Design review of an antibody Fv against a Flavobacterium RelE/ParE family toxin

Target, a type II toxin-antitoxin system toxin from Flavobacterium sp., possibly a single domain: MYSIHWSKLAEITFSEEMDFIFEKWNQKEVDKFGLLVQNCLQSISENPKIGKNESENQVYSFVISKQTTIYFKISEIELRIDLILFWNNKKNPILLDKYLNY

Starting Fv: VH: EVQLVESGGGLVQPGGSLRLSCAASGFWIELVRIHWVRQAPGKGLEWVASIKQSAGSIYYADSVKGRFTISADTSKNTAYLQMNSLRAEDTAVYYCARAPATRKMTGLDYWGQGTLVTVSS VL: DIQMTQSPSSLSASVGDRVTITCRASQSIDDELAWYQQKPGKAPKLLIYSADNLQSGVPSRFSGSRSGTDFTLTISSLQPEDFATYYCQQSYSNLLTFGQGTKVEIK

Here is the predicted structure of the unmutated complex.
Amino acid sequence: MYSIHWSKLAEITFSEEMDFIFEKWNQKEVDKFGLLVQNCLQSISENPKIGKNESENQVYSFVISKQTTIYFKISEIELRIDLILFWNNKKNPILLDKYLNY
Amino acid sequence: EVQLVESGGGLVQPGGSLRLSCAASGFWIELVRIHWVRQAPGKGLEWVASIKQSAGSIYYADSVKGRFTISADTSKNTAYLQMNSLRAEDTAVYYCARAPATRKMTGLDYWGQGTLVTVSS
Amino acid sequence: DIQMTQSPSSLSASVGDRVTITCRASQSIDDELAWYQQKPGKAPKLLIYSADNLQSGVPSRFSGSRSGTDFTLTISSLQPEDFATYYCQQSYSNLLTFGQGTKVEIK
């Protein structure tokens, strides 16, 4: 089993996705999205290769919903998954490249 | 439906220990901050401790620091408060409550019904 | 620690009255203040979050406001079910603090 580590950027971008859902919908939908993320992270922790390999930098992605994709790295030696960010699929993809290349 | 259920309260002698549980359903506790808040009989609300497991972030009130330990087991969706070296002034109803993950909401939106801890000879 | 000074400690009012409870922070806390209602033998219930946002399911007669470090909970027309104790709480610090409470009694 891989452990899950949250980067600061992942916490911030997750909160931004939750804020969007809260403003558009309500707290009930925020809670549902949180449970969806929980299920996705459980699957990734059991088999991180279900993620799509995105680049030479060992960055993987997993589509959580129409709105949100998670990006992460795998540390095979430490058996750890490092969450990089939660991406809003409607944002400018040039910004995504900047986050993932740093 | 969001629900928090406390358990583990009871009567204990001064110097004794108790472990409280806060079982959560309808949300994933790893992503939110879980708080323990207590209320002595006839008194106001006093914040005790909090944990946000995803951030590795724990805080304690000065009155309990060094004696109480907050933790979470995300596989059981449950938070815990280990209370050691209990004193008479720790007698209270202990509530668990959550702060939701969104930064748009800064209050404690769901509370359990509480569990009574009595510290007496 | 951030001190929350709540006033009055108790008040008596009649049904239909406008009731005002105040809470002063010992330092700036931006809008990070919540108001709770607690009835005897029950857990607190969130009324107002982020100083002036009404929680879902809370009657519109409840409102919150801020002026600097002074925060106000207002009940525009007191109802019999509003007999309770009210608490403010800051979350600007990770070390949360509550006001001492205001008991509202029906005259």

The site was mostly helical, spanning target E11 to L41, with W6 contributed by a strand. It mixed hydrophobic residues such as F14, M18 and F22 with polar ones such as D19, Q27 and D31. All structures and binding outcomes here were computed, and none was measured. Antibody residues are numbered sequentially along each chain, not by an antibody scheme.

Each candidate was built on the best design so far, the working design, and compared with it. The starting Fv could not be placed on the target with confidence.

1. Heavy-chain M105Y left predicted binding essentially unchanged. It exchanged a flexible CDR-H3 side chain for an aromatic ring, but neither version docked reliably, so there were no contacts to compare. The starting Fv remained the working design.

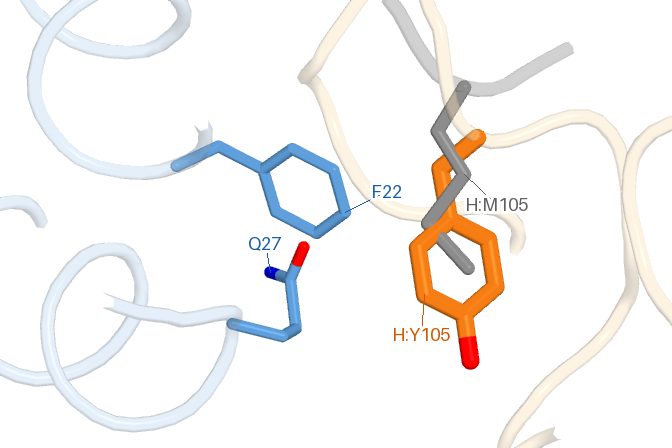
Heavy-chain M105Y with target F22 and Q27, with the old side chain gray, the new one orange and target residues blue, as in all close-ups. Dashes in these pictures mark polar contacts in a single prediction; some don't hold up in repeat predictions, and the text doesn't count them.

2. Heavy-chain F27P and A55H, with light-chain Y49F, gave a predicted loss. The changes lay in CDR-H1, CDR-H2 and the framework, respectively. The pose stayed uncertain, leaving the loss unexplained, and all three were dropped.

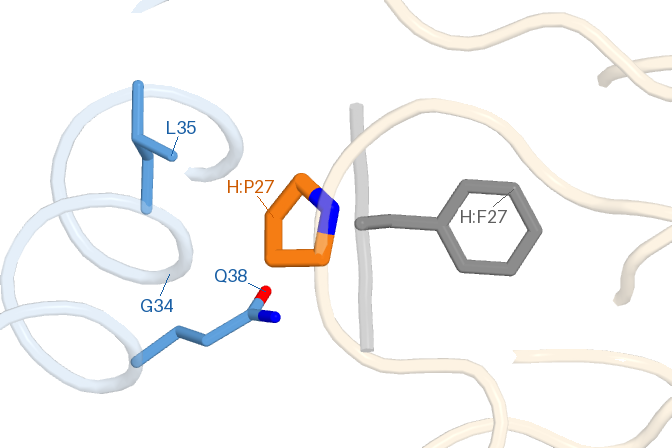
Heavy-chain F27P with target G34, L35 and Q38, the working design overlaid on the candidate's pose.

3. Heavy-chain G26R and D109G, with light-chain Y49L, brought a predicted loss. CDR-H1 gained a positive charge, CDR-H3 lost a negative one and the framework lost a ring. Without a dependable pose, contacts offered no explanation, and the candidate was set aside.

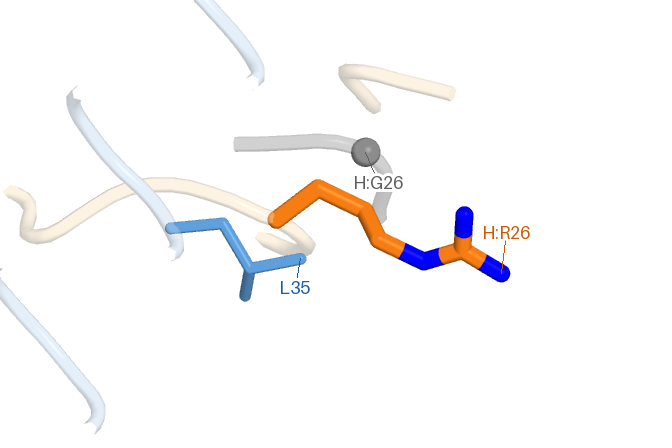
Heavy-chain G26R with target L35.

4. Heavy-chain L31I produced a large predicted gain. The Fv now docked with confidence, and I31, in CDR-H1, lay against target W6 and F14. Leucine and isoleucine are equally sized and both hydrophobic, so shape was the likely cause: branching closer to the backbone may have suited this aromatic patch or steadied the loop. This became the working design.

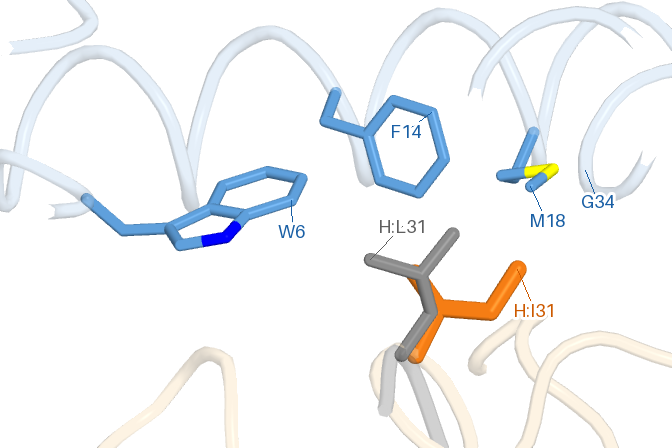
Heavy-chain L31I with target W6, F14, M18 and G34.

5. Heavy-chain I31Y led to a large predicted loss. Tyrosine still met target F14 and reached M18 and G34, but it left W6, while heavy-chain W28 lost its contact with target G34. The bulky ring probably disturbed the fit of the surrounding loop. Isoleucine was retained.

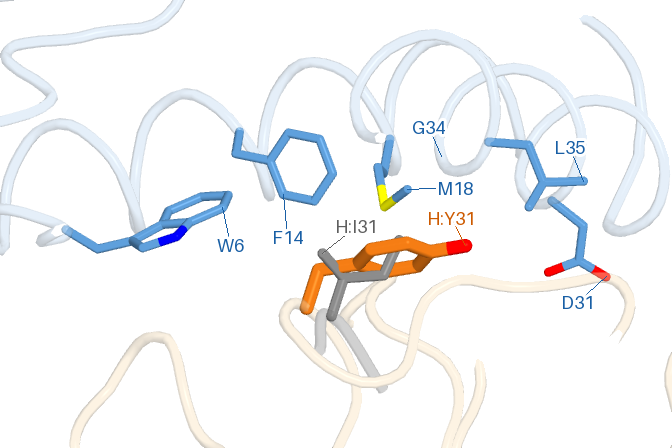
Heavy-chain I31Y with target W6, F14, M18 and G34.

6. Light-chain Y49H made no appreciable difference to predicted binding. The framework tyrosine had rested on target F22, whereas histidine made no lasting contact; elsewhere, heavy-chain F27 came against target D31. Either the tyrosine contact mattered little or the new one compensated. The change was not kept.

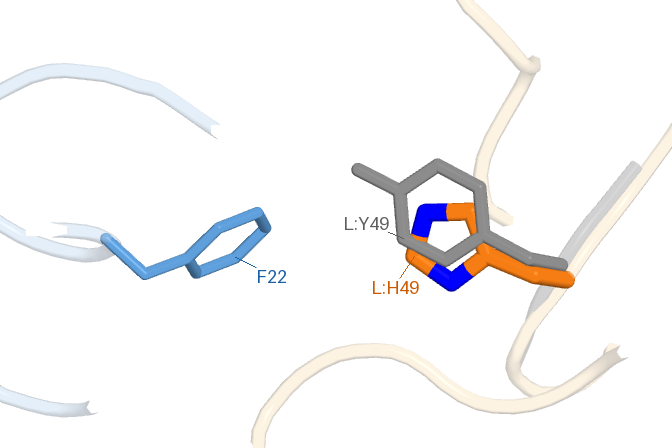
Light-chain Y49H with target F22.

7. With heavy-chain R103K, predicted binding held about level. In CDR-H3, arginine had formed both a backbone hydrogen bond and a salt bridge with target D19. Lysine kept only the backbone bond, suggesting that the salt bridge added little. The working design stood.

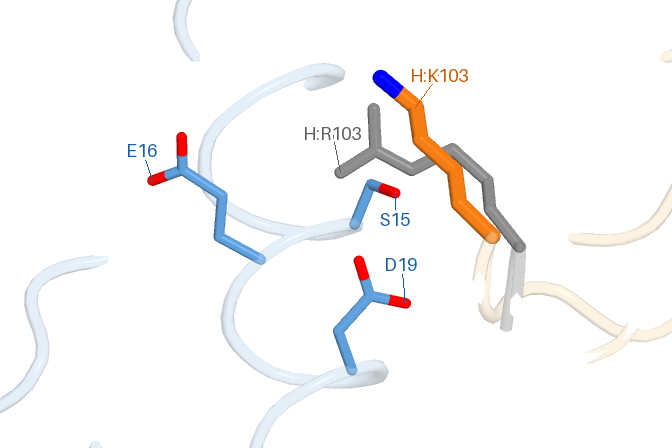
Heavy-chain R103K with target S15, E16 and D19.

8. Heavy-chain I31N gave a large predicted loss. Asparagine touched target F14 but no longer W6. Light-chain Y49 also left target F22, although heavy-chain F27 gained contact with target D31. A polar amide presumably suited the aromatic patch poorly, and the results for leucine and tyrosine suggested that shape mattered as well. I31 stayed.

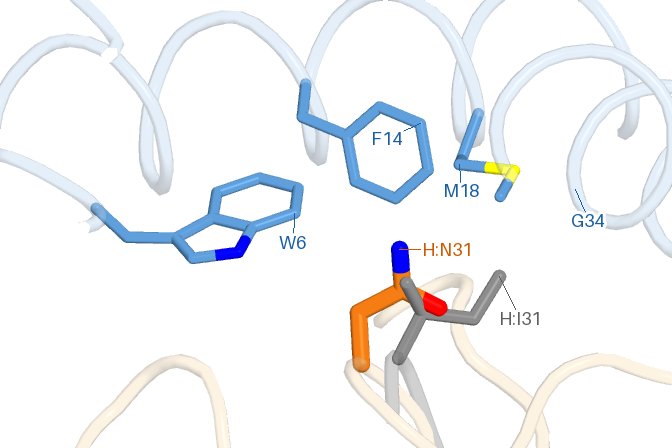
Heavy-chain I31N with target W6, F14, M18 and G34.

9. Heavy-chain P100L, T102A and R103P together caused a large predicted loss. In the working design's CDR-H3, P100 lay on target Q27, T102 hydrogen-bonded to target D19 and touched F22, and R103 also bonded to D19. The candidate had no reliable pose. Alanine lacks threonine's hydroxyl, proline cannot donate a backbone hydrogen bond, and moving a proline can reshape a loop. Any of these might have contributed, and none of the changes was adopted.

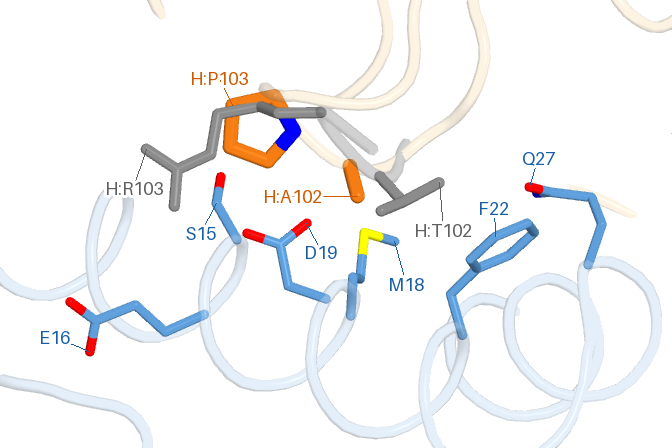
Heavy-chain T102A and R103P with target M18, D19, F22 and Q27.

10. Heavy-chain R103T yielded a predicted gain. Threonine gave up the salt bridge to target D19 but kept the backbone hydrogen bond, added a further hydrogen bond and sat snugly against that residue. Since lysine had brought no benefit, a short hydroxyl-bearing side chain seemed to suit D19 better than a long, charged one. Light-chain Y49 lost contact with target F22, further suggesting that this contact was dispensable. T103 joined I31 in the working design.

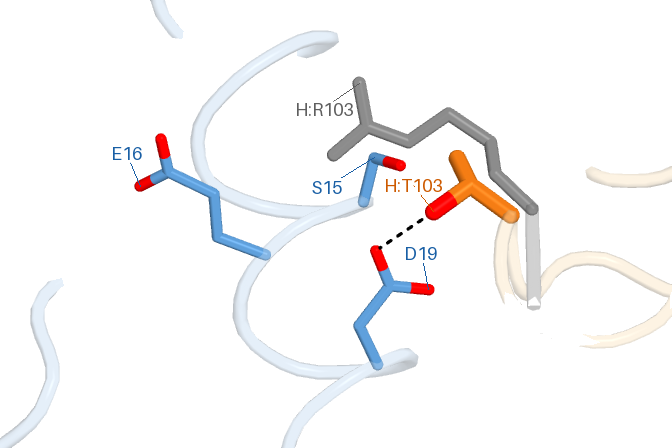
Heavy-chain R103T with target S15, E16 and D19.

11. Heavy-chain S54G and D109E, with light-chain Y49F, resulted in a large predicted loss. Heavy-chain S54, in CDR-H2, had lain against target W6, while heavy-chain D109 and light-chain Y49 only grazed target Q27 and F22, respectively. Afterwards the Fv could not be placed reliably. Glycine may have loosened CDR-H2, but the effects could not be separated, and the set was discarded.

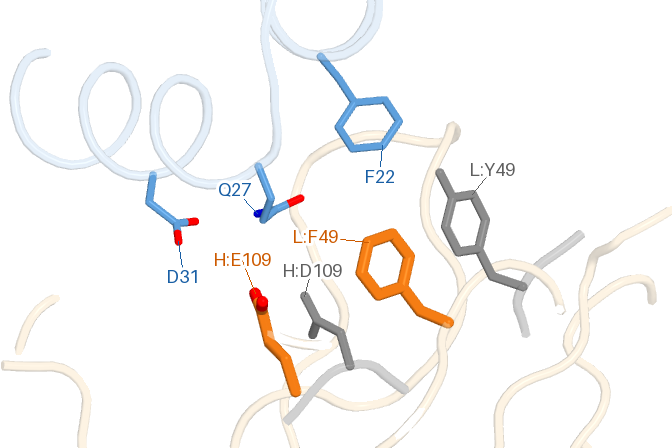
Heavy-chain D109E and light-chain Y49F with target F22, Q27 and D31.

12. A candidate with heavy-chain G26V, R98A and P100R showed a large predicted loss. Valine pressed on target L35, which glycine had only brushed, but alanine gave up R98's salt bridge to target D31, and position 100 moved from target Q27 to F22. The pose shifted: heavy-chain I31 and S54 reached target E11, and heavy-chain A101 met target F14. Meanwhile, heavy-chain T102 lost its packing on target F22, and heavy-chain T103 and K104 lost theirs on target D19. The new contacts apparently did not make up for the disrupted CDR-H3, though no single change could be blamed. None was carried forward.

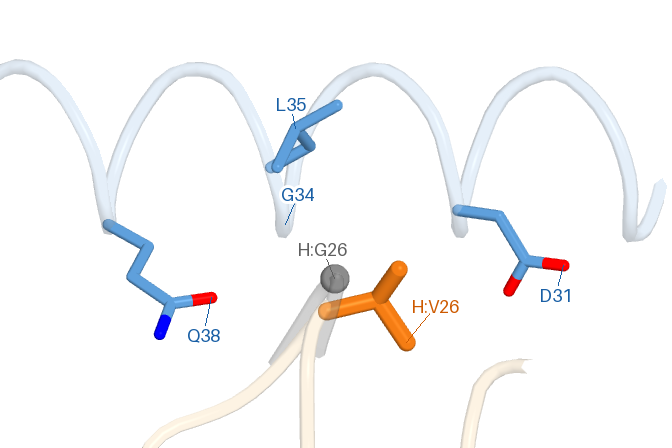
Heavy-chain G26V with target D31, G34, L35 and Q38, the working design overlaid on the candidate's pose.

13. Heavy-chain P100D incurred a large predicted loss. Proline had rested on target Q27; with aspartate, the pose became uncertain. Every candidate that replaced this proline fared much worse, though only this one did so in isolation. Its ring may have held CDR-H3 in shape, and a negative charge near target D31 may have added a penalty. Proline was kept.

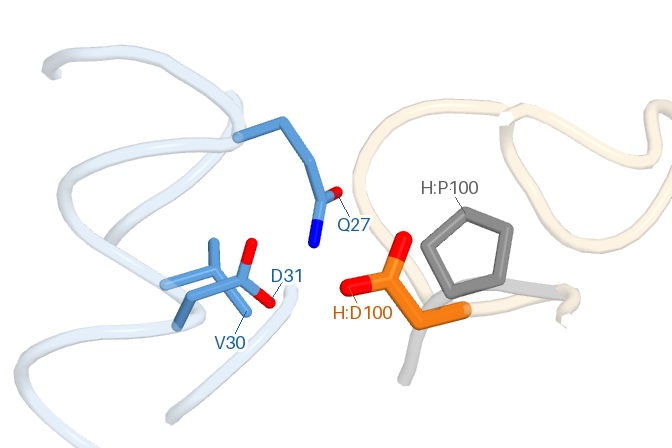
Heavy-chain P100D with target Q27, V30 and D31, the candidate overlaid on the working design's pose.

14. Heavy-chain E30F and K104I, with light-chain E32K, delivered a predicted gain. In CDR-H1, F30 replaced glutamate's hydrogen bond to target W6 with aromatic packing. In CDR-H3, I104 covered target D19, F22 and E23, as lysine had, suggesting that the position did not need a charge. Heavy-chain T102 lost its hydrogen bond to target D19 but gained contact with M18 and V30. Light-chain position 32, in CDR-L1, made no stable contact before or after. Better hydrophobic packing was a plausible explanation, but no change was tested alone. All three entered the working design.

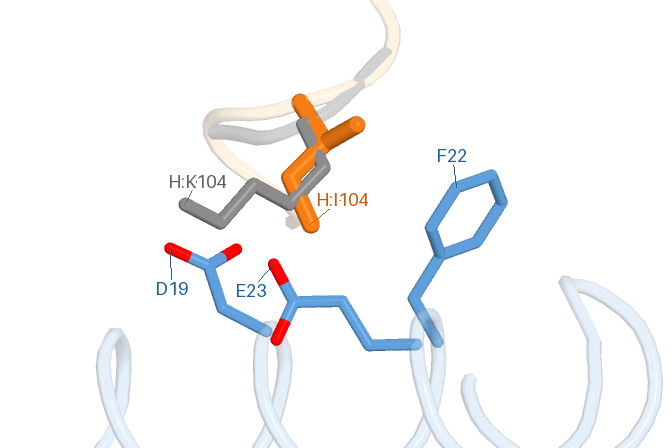
Heavy-chain K104I with target D19, F22 and E23.

15. Heavy-chain W28Y produced a predicted loss. The CDR-H1 tryptophan had spanned target W6, G34, V37, Q38 and L41, whereas tyrosine reached only G34 and Q38. Heavy-chain I31 regained contact with target W6, but heavy-chain F27 left target D31. The smaller ring seemed unable to cover this broad, largely hydrophobic surface, and tryptophan was retained.

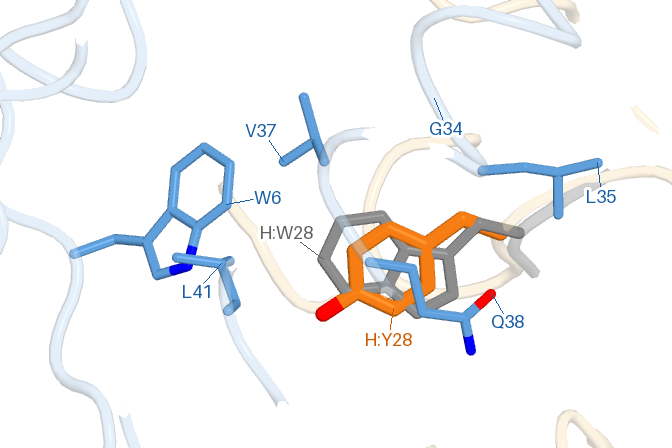
Heavy-chain W28Y with target W6, G34, V37, Q38 and L41.

Candidate 14 was the best design overall, carrying heavy-chain E30F, L31I, R103T and K104I, and light-chain E32K. It represented a large predicted gain over the start, with moderate confidence in its modelled interface.

Final Fv: VH: EVQLVESGGGLVQPGGSLRLSCAASGFWIFIVRIHWVRQAPGKGLEWVASIKQSAGSIYYADSVKGRFTISADTSKNTAYLQMNSLRAEDTAVYYCARAPATTIMTGLDYWGQGTLVTVSS VL: DIQMTQSPSSLSASVGDRVTITCRASQSIDDKLAWYQQKPGKAPKLLIYSADNLQSGVPSRFSGSRSGTDFTLTISSLQPEDFATYYCQQSYSNLLTFGQGTKVEIK

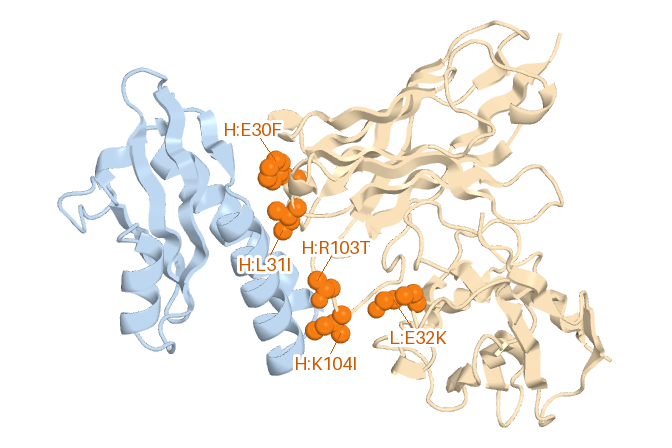
The final complex, with the target pale blue, the Fv pale orange and side chains that differ from the start as orange spheres.

The predictions favored an interface carried by heavy-chain CDR-H1 and CDR-H3. In CDR-H1, they called for a broad aromatic at 28, tryptophan covering target W6, G34, V37, Q38 and L41, and a compact, branched hydrophobe at 31, isoleucine against target F14. Heavy-chain F27 on target D31 and F30 on target W6 completed that patch, although neither was tested alone.

In CDR-H3, the predictions favored proline at 100 against target Q27 and a short hydrogen-bonding residue, threonine, at 103 against target D19. Less firmly, they supported heavy-chain R98 paired with target D31, and heavy-chain T102, I104 and M105 gathered around target F22. They argued against leucine, tyrosine or asparagine at heavy-chain 31, a smaller ring at 28 and replacing the proline at 100. Neither a salt bridge to target D19 nor light-chain contact with target F22 appeared necessary.